# Side-chain swaps in a minibinder for a putative pre-16S rRNA nuclease

The target is a putative pre-16S rRNA nuclease from the Terrabacteria group.

Target sequence: MRHLGVDVGDKRIGVALSDPMGMVATPLEVYNCVGAKKDVQYIAALANKHEVSKVIVGLPKNMNGTEGERAKLCREFADKLARRTKAEIIMHDERLTTVGAENVLISADVSRKKRKKVIDKLAAQLILQNYLDFKNR

Starting binder: QFSEKQKKIFYSFAKGYEEAFREFVEDDPEKVKEFLEFKEEMLKKEVTFQEFHKEFVKWLSEQ

Here is the predicted structure of the unmutated complex.
Amino acid sequence: MRHLGVDVGDKRIGVALSDPMGMVATPLEVYNCVGAKKDVQYIAALANKHEVSKVIVGLPKNMNGTEGERAKLCREFADKLARRTKAEIIMHDERLTTVGAENVLISADVSRKKRKKVIDKLAAQLILQNYLDFKNR
Amino acid sequence: QFSEKQKKIFYSFAKGYEEAFREFVEDDPEKVKEFLEFKEEMLKKEVTFQEFHKEFVKWLSEQ
């Protein structure tokens, strides 16, 4: 059964999709946000189109482990999404992934912004894959 | 030792990273070749997907 992975950002939502057996995640697309209602409708349509059984939504916590405004927005997105799809919505703590390495290194002459975009594009895939590895253990 | 099935799963996972990197370097063939070498090194080391991501972030910062 396929699962969808979702990384909710301010300007973009990263989306990943699993194989039919729920073993490996790959990127599906990056959606540019246009407004909360339309954003939720779009992601719900993707979940329904691919007949996913679960939608895994990343839950970003502060470095000290508390939930701030970002986590609240992600939970609100998930609540709205749950009303528009039959898929089960799972919040997955992003600290359960290995995301810390992206803060470590800066190469000369290339924009940090460009590298961050590459890494952000892969975040949904990693979130979904972490959930799949945990669930399939 | 990774089985043939495990290798297929690894390559499926790594394909997302390849596509993102190709876009980043605008398909520069020399840079793409460097990523393909990185990918094969990670396969030989039989890294987990979490380790792959961690090593990719480090590797990307050096490009």
């Amino acid at each position: 059964m396929r699962h969808l992975g979702v990384d909710v950002g301010d300007k973009r939502i990263g989306v990943a999709l699993s194989d039919p057996m729920g073993m490996v995640a790959t990127p599906l697309e990056v959606y540019n946000c246009v407004g909360a209602k339309k954003d939720v409708q779009y992601i719900a349509a993707l979940a329904n189109k691919h007949e996913v059984s679960k939608v895994i939504v990343g839950l970003p916590k502060n470095m000290n482990g508390t939930e701030g405004e970002r986590a609240k927005l992600c939970r609100e997105f998930a609540d709205k999404l749950a009303r528009r799809t039959k898929a089960e919505i799972i919040m997955h703590d992003e600290r359960l992934t290995t995301v810390g390495a992206e803060n470590v290194l800066i190469s000369a002459d290339v924009s940090r912004k460009k590298r961050k975009k590459v890494i952000d594009k892969l975040a949904a895939q990693l979130i979904l894959q972490n959930y799949l590895d945990f669930k399939n253990r | 030792q990774f089985s043939e099935k495990q290798k297929k799963i690894f390559y499926s996972f790594a394909k997302g990273y390849e596509e993102a990197f190709r876009e980043f370097v605008e398909d520069d063939p020399e840079k793409v070749k460097e990523f393909l070498e990185f990918k094969e090194e990670m396969l030989k080391k039989e890294v987990t997907f979490q380790e792959f991501h961690k090593e990719f972030v480090k590797w990307l910062s050096e490009q």

All structures and binding changes here are computed predictions, not measurements.

## I9→W + F56→T + S61→L

What happens when binder positions 9 and 61 grow while 56 shrinks?

Result: Computed binding goes down. In the starting baseline, I9 rests on target V24, F56 on target V118 and L122, and S61 only grazes the surface. The variant has no reliable bound structure, and no single swap can be blamed.

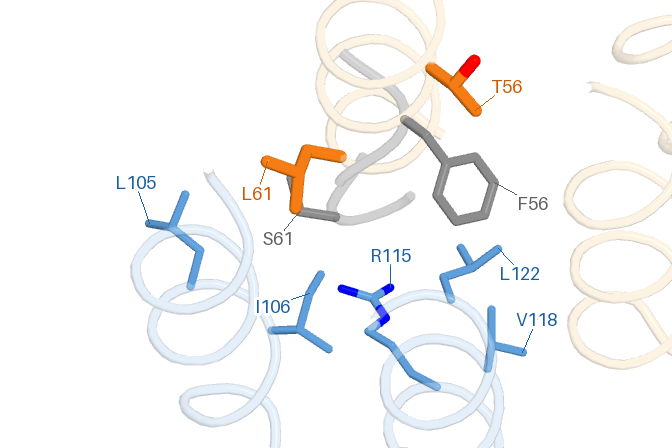
S61→L and F56→T, with old side chains gray, new ones orange, and target residues including R115, V118 and L122 blue. The close-ups each come from a single predicted structure, whose polar contacts are dashed; the text goes by what most predictions agree on, which may be fewer bonds.

## K54→N

How does a shorter, neutral residue fare here in helix 3?

Result: Predicted binding is improved, and this variant becomes the baseline. Both residues merely brush target T98, so local contacts do not explain the gain. Elsewhere, binder I9 picks up target M23, and binder F49 picks up target D133.

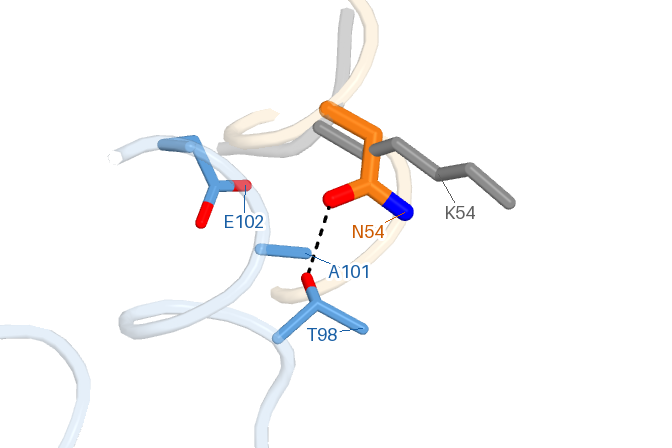
K54→N beside target T98, A101 and E102.

## V57→W

What does a large ring do at helix 3 position 57?

Result: The calculation disfavors it. W57 keeps valine's contact with target I119 and adds E102 and L105, but binder L60 loses I119. The ring may crowd its neighbor.

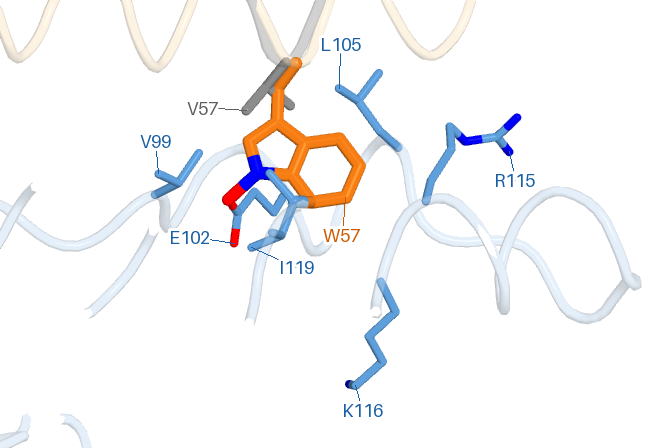
V57→W with target E102, L105 and I119.

## F13→V

What follows when this helix 1 ring becomes valine?

Result: The variant is less likely to bind, by the model. The backbone hydrogen bond to target Q125 survives, but packing against Q125 and Q129 disappears, probably because valine is too short.

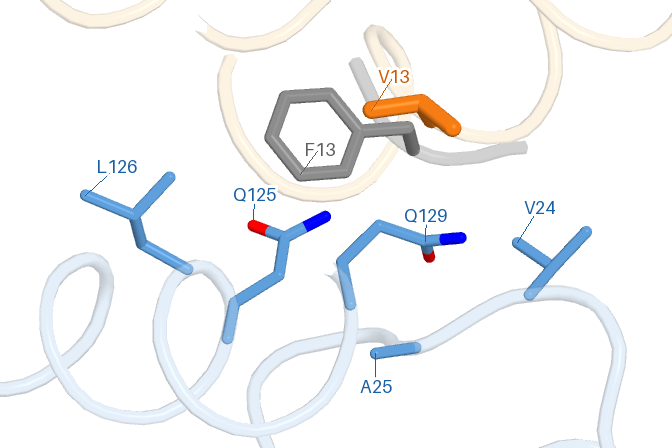
F13→V near target Q125, L126 and Q129.

## Q50→H

How does histidine compare with glutamine in helix 3?

Result: Predicted binding is reduced. Q50 lies against target T97 and T98, hydrogen-bonding to the T98 backbone and to N130. H50 retains only the T97 contact, suggesting that its stiffer ring cannot place polar atoms as well.

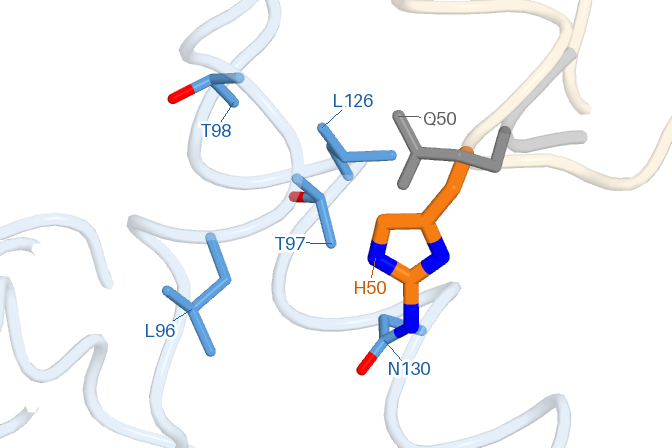
Q50→H with target T97, T98 and N130.

## S12→N + F24→E + F56→M

What comes of enlarging residue 12 while replacing two rings?

Result: Computed binding drops. N12 still meets target V24. E24 keeps target V118 but loses K114 and R115, while M56 gives up target V118 and L122. Lost aromatic packing is a plausible cause, though the swaps are not separated.

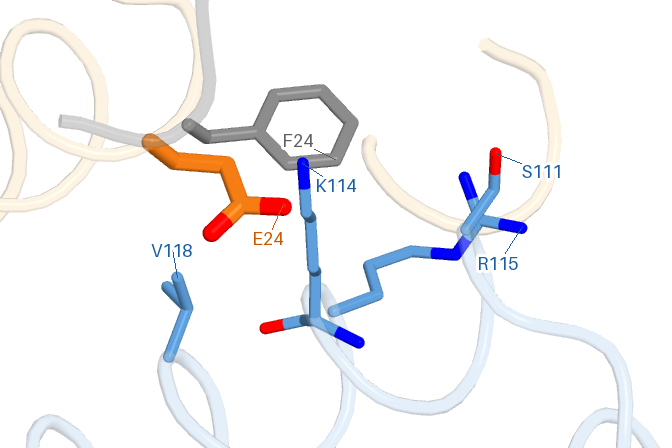
F24→E beside target K114, R115 and V118.

## K5→V + N54→R + L60→I

How does the model treat one swap in helix 1 and two in helix 3?

Result: It strongly disfavors them. V5 loses a faint contact with target M23, and R54 settles against target T98. I60 keeps leucine's contacts with target R115 and V118 but misses I119. These modest changes do not readily explain so large a drop.

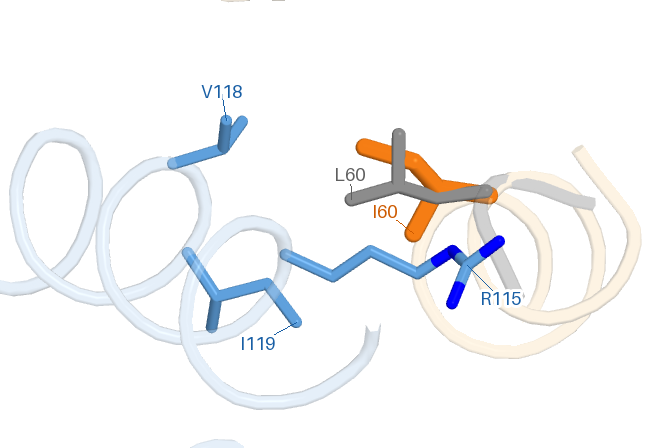
L60→I with target R115, V118 and I119.

## Y17→W + F24→P + L60→D

What happens when tryptophan, proline and aspartate enter the interface together?

Result: Predicted binding is greatly reduced. In the baseline, Y17 meets target L122, while F24 and L60 share target R115 and V118. The variant cannot be placed with confidence. Proline may disturb helix 1, and aspartate may suit the nonpolar patch poorly.

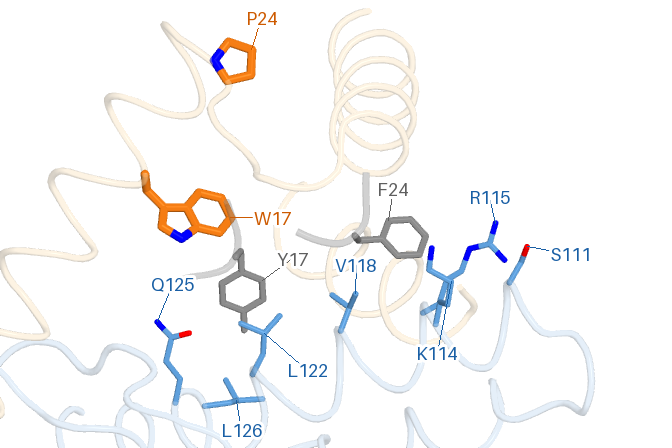
Y17→W and F24→P laid onto the earlier design's pose, near target R115, V118 and L122.

## S12→G + Q50→S + L60→F

What is the effect of two smaller residues and a new ring?

Result: Computed binding goes up, and all three swaps join the baseline. G12 only skims target V24, where serine packed. S50 keeps the hydrogen bond to target N130 and bonds to the backbone of L96 instead of T98. F60 preserves leucine's contacts. Binder F13 and Y17 gain target L126 and Q125, respectively, although binder F56 loses target V118. Helix 1 may sit more snugly, but no swap earns the credit alone.

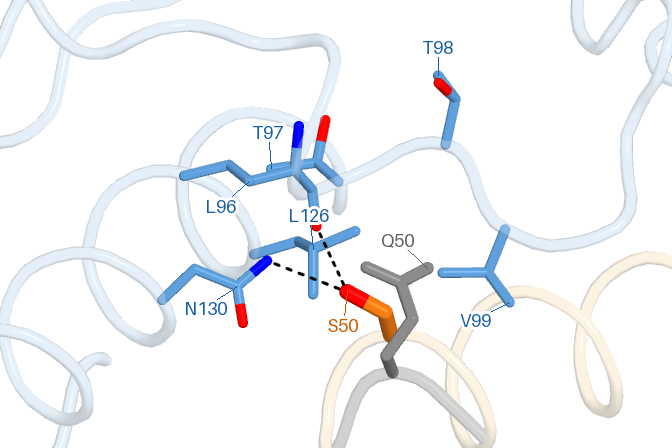
Q50→S among target L96, T98 and N130.

## F49→I

Does it matter whether this helix 3 residue is aromatic?

Result: Predicted binding is essentially unchanged, and the baseline stays. I49 keeps target Q129 and trades D133 for L126 and N130, while binder S50 loses its hydrogen bond to N130. These changes may cancel.

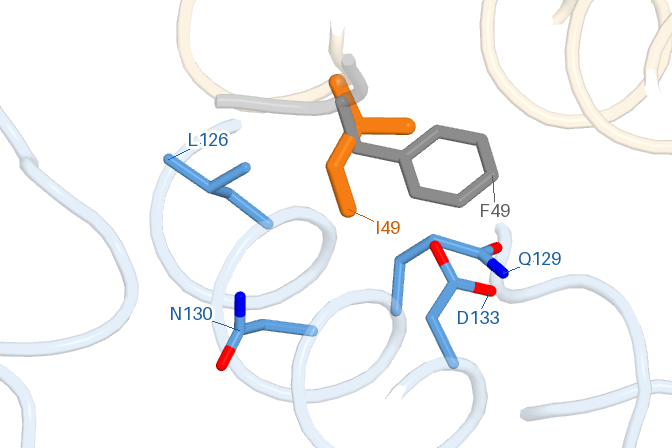
F49→I with target L126, Q129, N130 and D133.

## G12→D + F24→M + Q63→H

How do two helix 1 swaps and a new final residue fare?

Result: By the model, binding is less likely. D12 rests on target V24, M24 keeps target K114 and R115 but loses V118, and H63 retains the backbone hydrogen bond to target R115. Either the added charge or the missing ring could contribute.

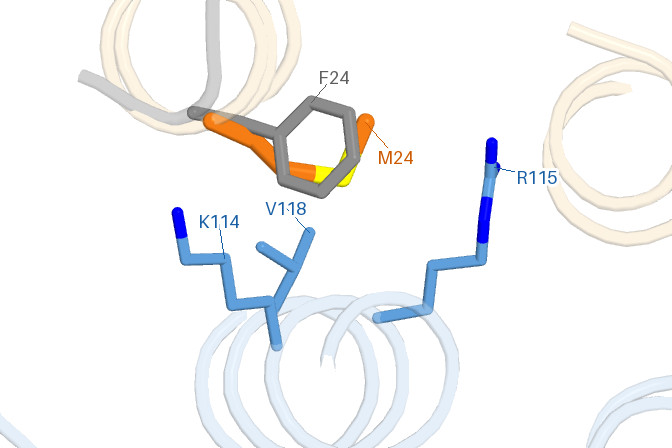
F24→M beside target K114, R115 and V118.

## F13→L

How does leucine compare with phenylalanine at binder position 13?

Result: Computed binding falls. L13 keeps the backbone hydrogen bond and target Q129, and adds V24, but stops packing against Q125 and L126. Binder S50 and V57 also lose contacts. As with valine, the outcome suggests that a broad ring fits better.

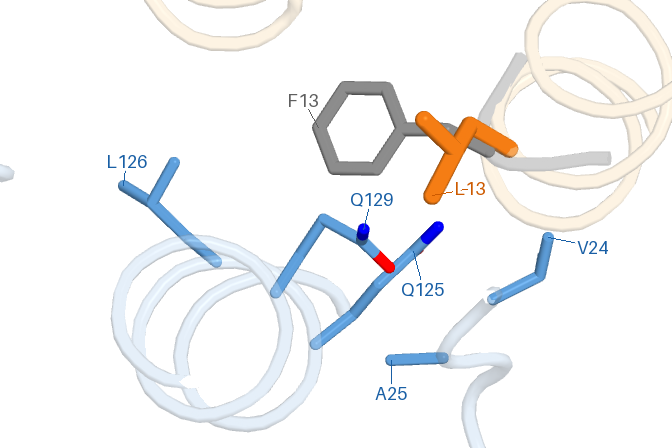
F13→L near target V24, Q125, L126 and Q129.

## E23→D

What does shortening this helix 1 acid do?

Result: Predicted binding holds about level, so the baseline keeps E23. Its salt bridge with target K121 vanishes with aspartate, implying that the pair contributes little.

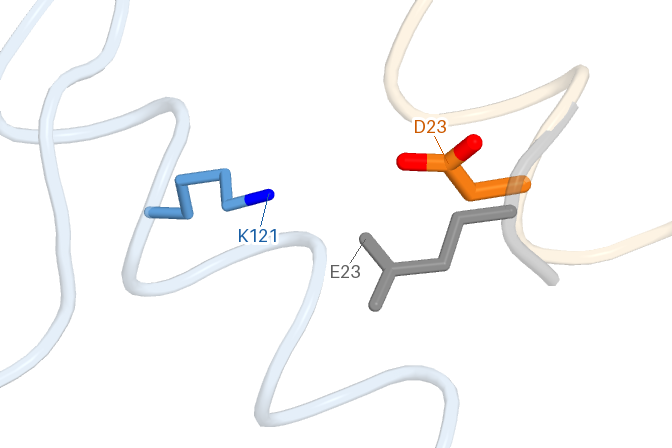
E23→D with target K121.

## F49→A

What happens when binder side chain 49 shrinks to a methyl group?

Result: The calculation favors it, making this the baseline. A49 keeps target Q129 and lets go of D133, while binder K5 gains target M23. Less bulk may help the binder settle, though the contacts give no clear explanation.

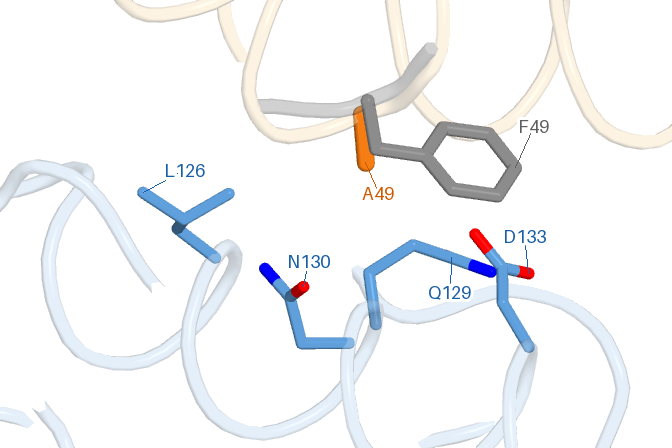
F49→A beside target Q129 and D133.

## F60→P

How does proline fare late in helix 3?

Result: Computed binding goes down sharply. F60 lies against target R115, V118 and I119, with a backbone hydrogen bond to R115, whereas P60 only grazes target S107. Binder E26 gains a salt bridge with target K114, and binder K5 loses target M23. Lost packing and helix distortion may both matter.

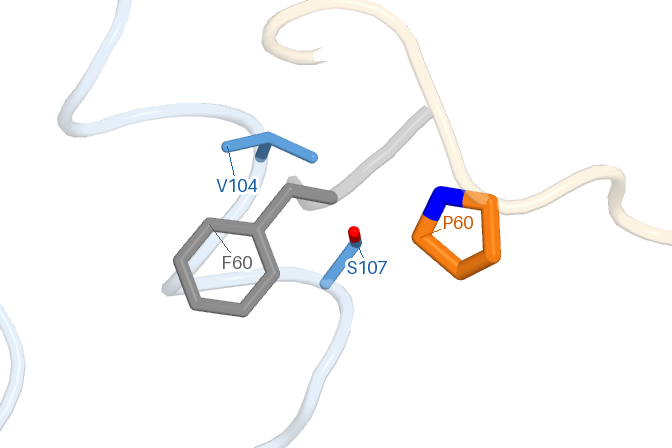
F60→P near target V104 and S107, with the old binder laid onto the new pose.

## F56→Q

What follows when an amide replaces this helix 3 ring?

Result: The variant is far less likely to bind, by the model. F56 covers target I119 and L122, and with glutamine no dependable complex emerges. A polar group probably cannot replace that hydrophobic packing.

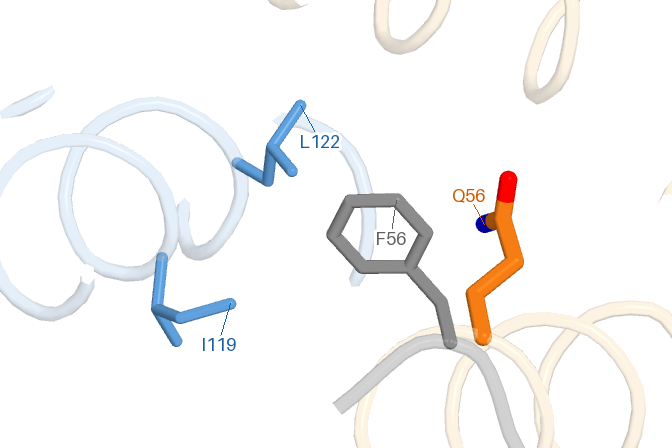
F56→Q laid onto the earlier design's pose, beside target I119 and L122.

## A20→M

What does a longer side chain do here in helix 1?

Result: Computed binding scarcely moves, and the baseline stands. M20 keeps target L122 and adds P27 and K121, but binder E23 loses its salt bridge with K121. There seems to be room for methionine without a net benefit.

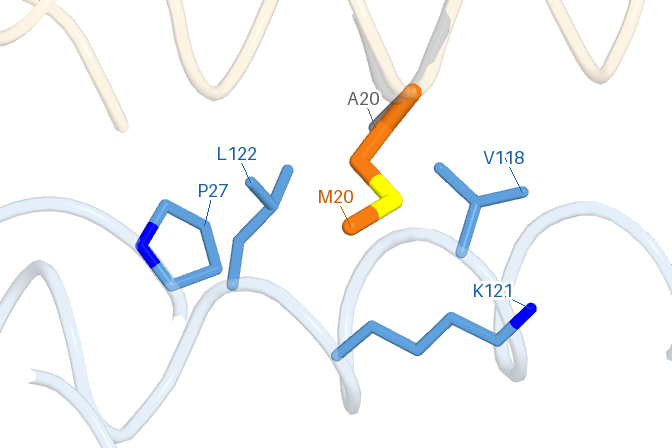
A20→M with target P27, K121 and L122.

## I9→E

How does a charge fare at helix 1 position 9?

Result: Predicted binding is reduced. E9 keeps target V24, but both it and binder K5 lose target M23. These nonpolar target residues probably suit isoleucine better than a carboxylate.

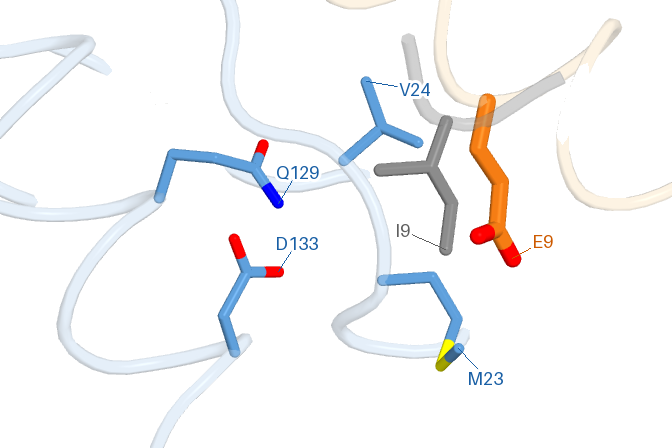
I9→E near target M23 and V24.

## The final design and what this target wants

The best design carries S12→G + F49→A + Q50→S + K54→N + L60→F. Its predicted binding is far better than the starting binder's, and its interface is modelled with confidence.

Final binder: QFSEKQKKIFYGFAKGYEEAFREFVEDDPEKVKEFLEFKEEMLKKEVTASEFHNEFVKWFSEQ

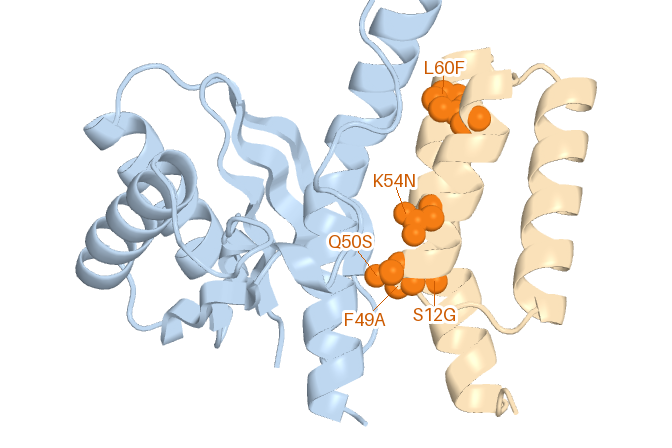
The final complex, with the target pale blue, the binder pale orange and side chains that differ from the start as orange spheres.

The predictions favor hydrophobic coverage of the target helix spanning K114 to Q129. Single swaps support phenylalanine at binder position 13 against target Q125, L126 and Q129, and at 56 against target I119 and L122. Binder position 60 accommodates leucine or phenylalanine against target R115, V118 and I119. Binder Y17 and F24 extend this surface, though they are changed only in combinations, and nonpolar I9 covers target M23 and V24.

Around that core, the model favors binder alanine at 49, asparagine at 54, and a residue at 50 that can hydrogen-bond to target N130. Glycine at 12 and serine at 50 are supported only together with F60. Positions 20 and 23 tolerate the swaps tried.

The predictions argue against smaller aliphatic residues at 13, polar ones at 56, proline at 60, tryptophan at 57, histidine at 50 and glutamate at 9. Extra contacts alone do not ensure better computed binding, especially when a neighbor loses its own.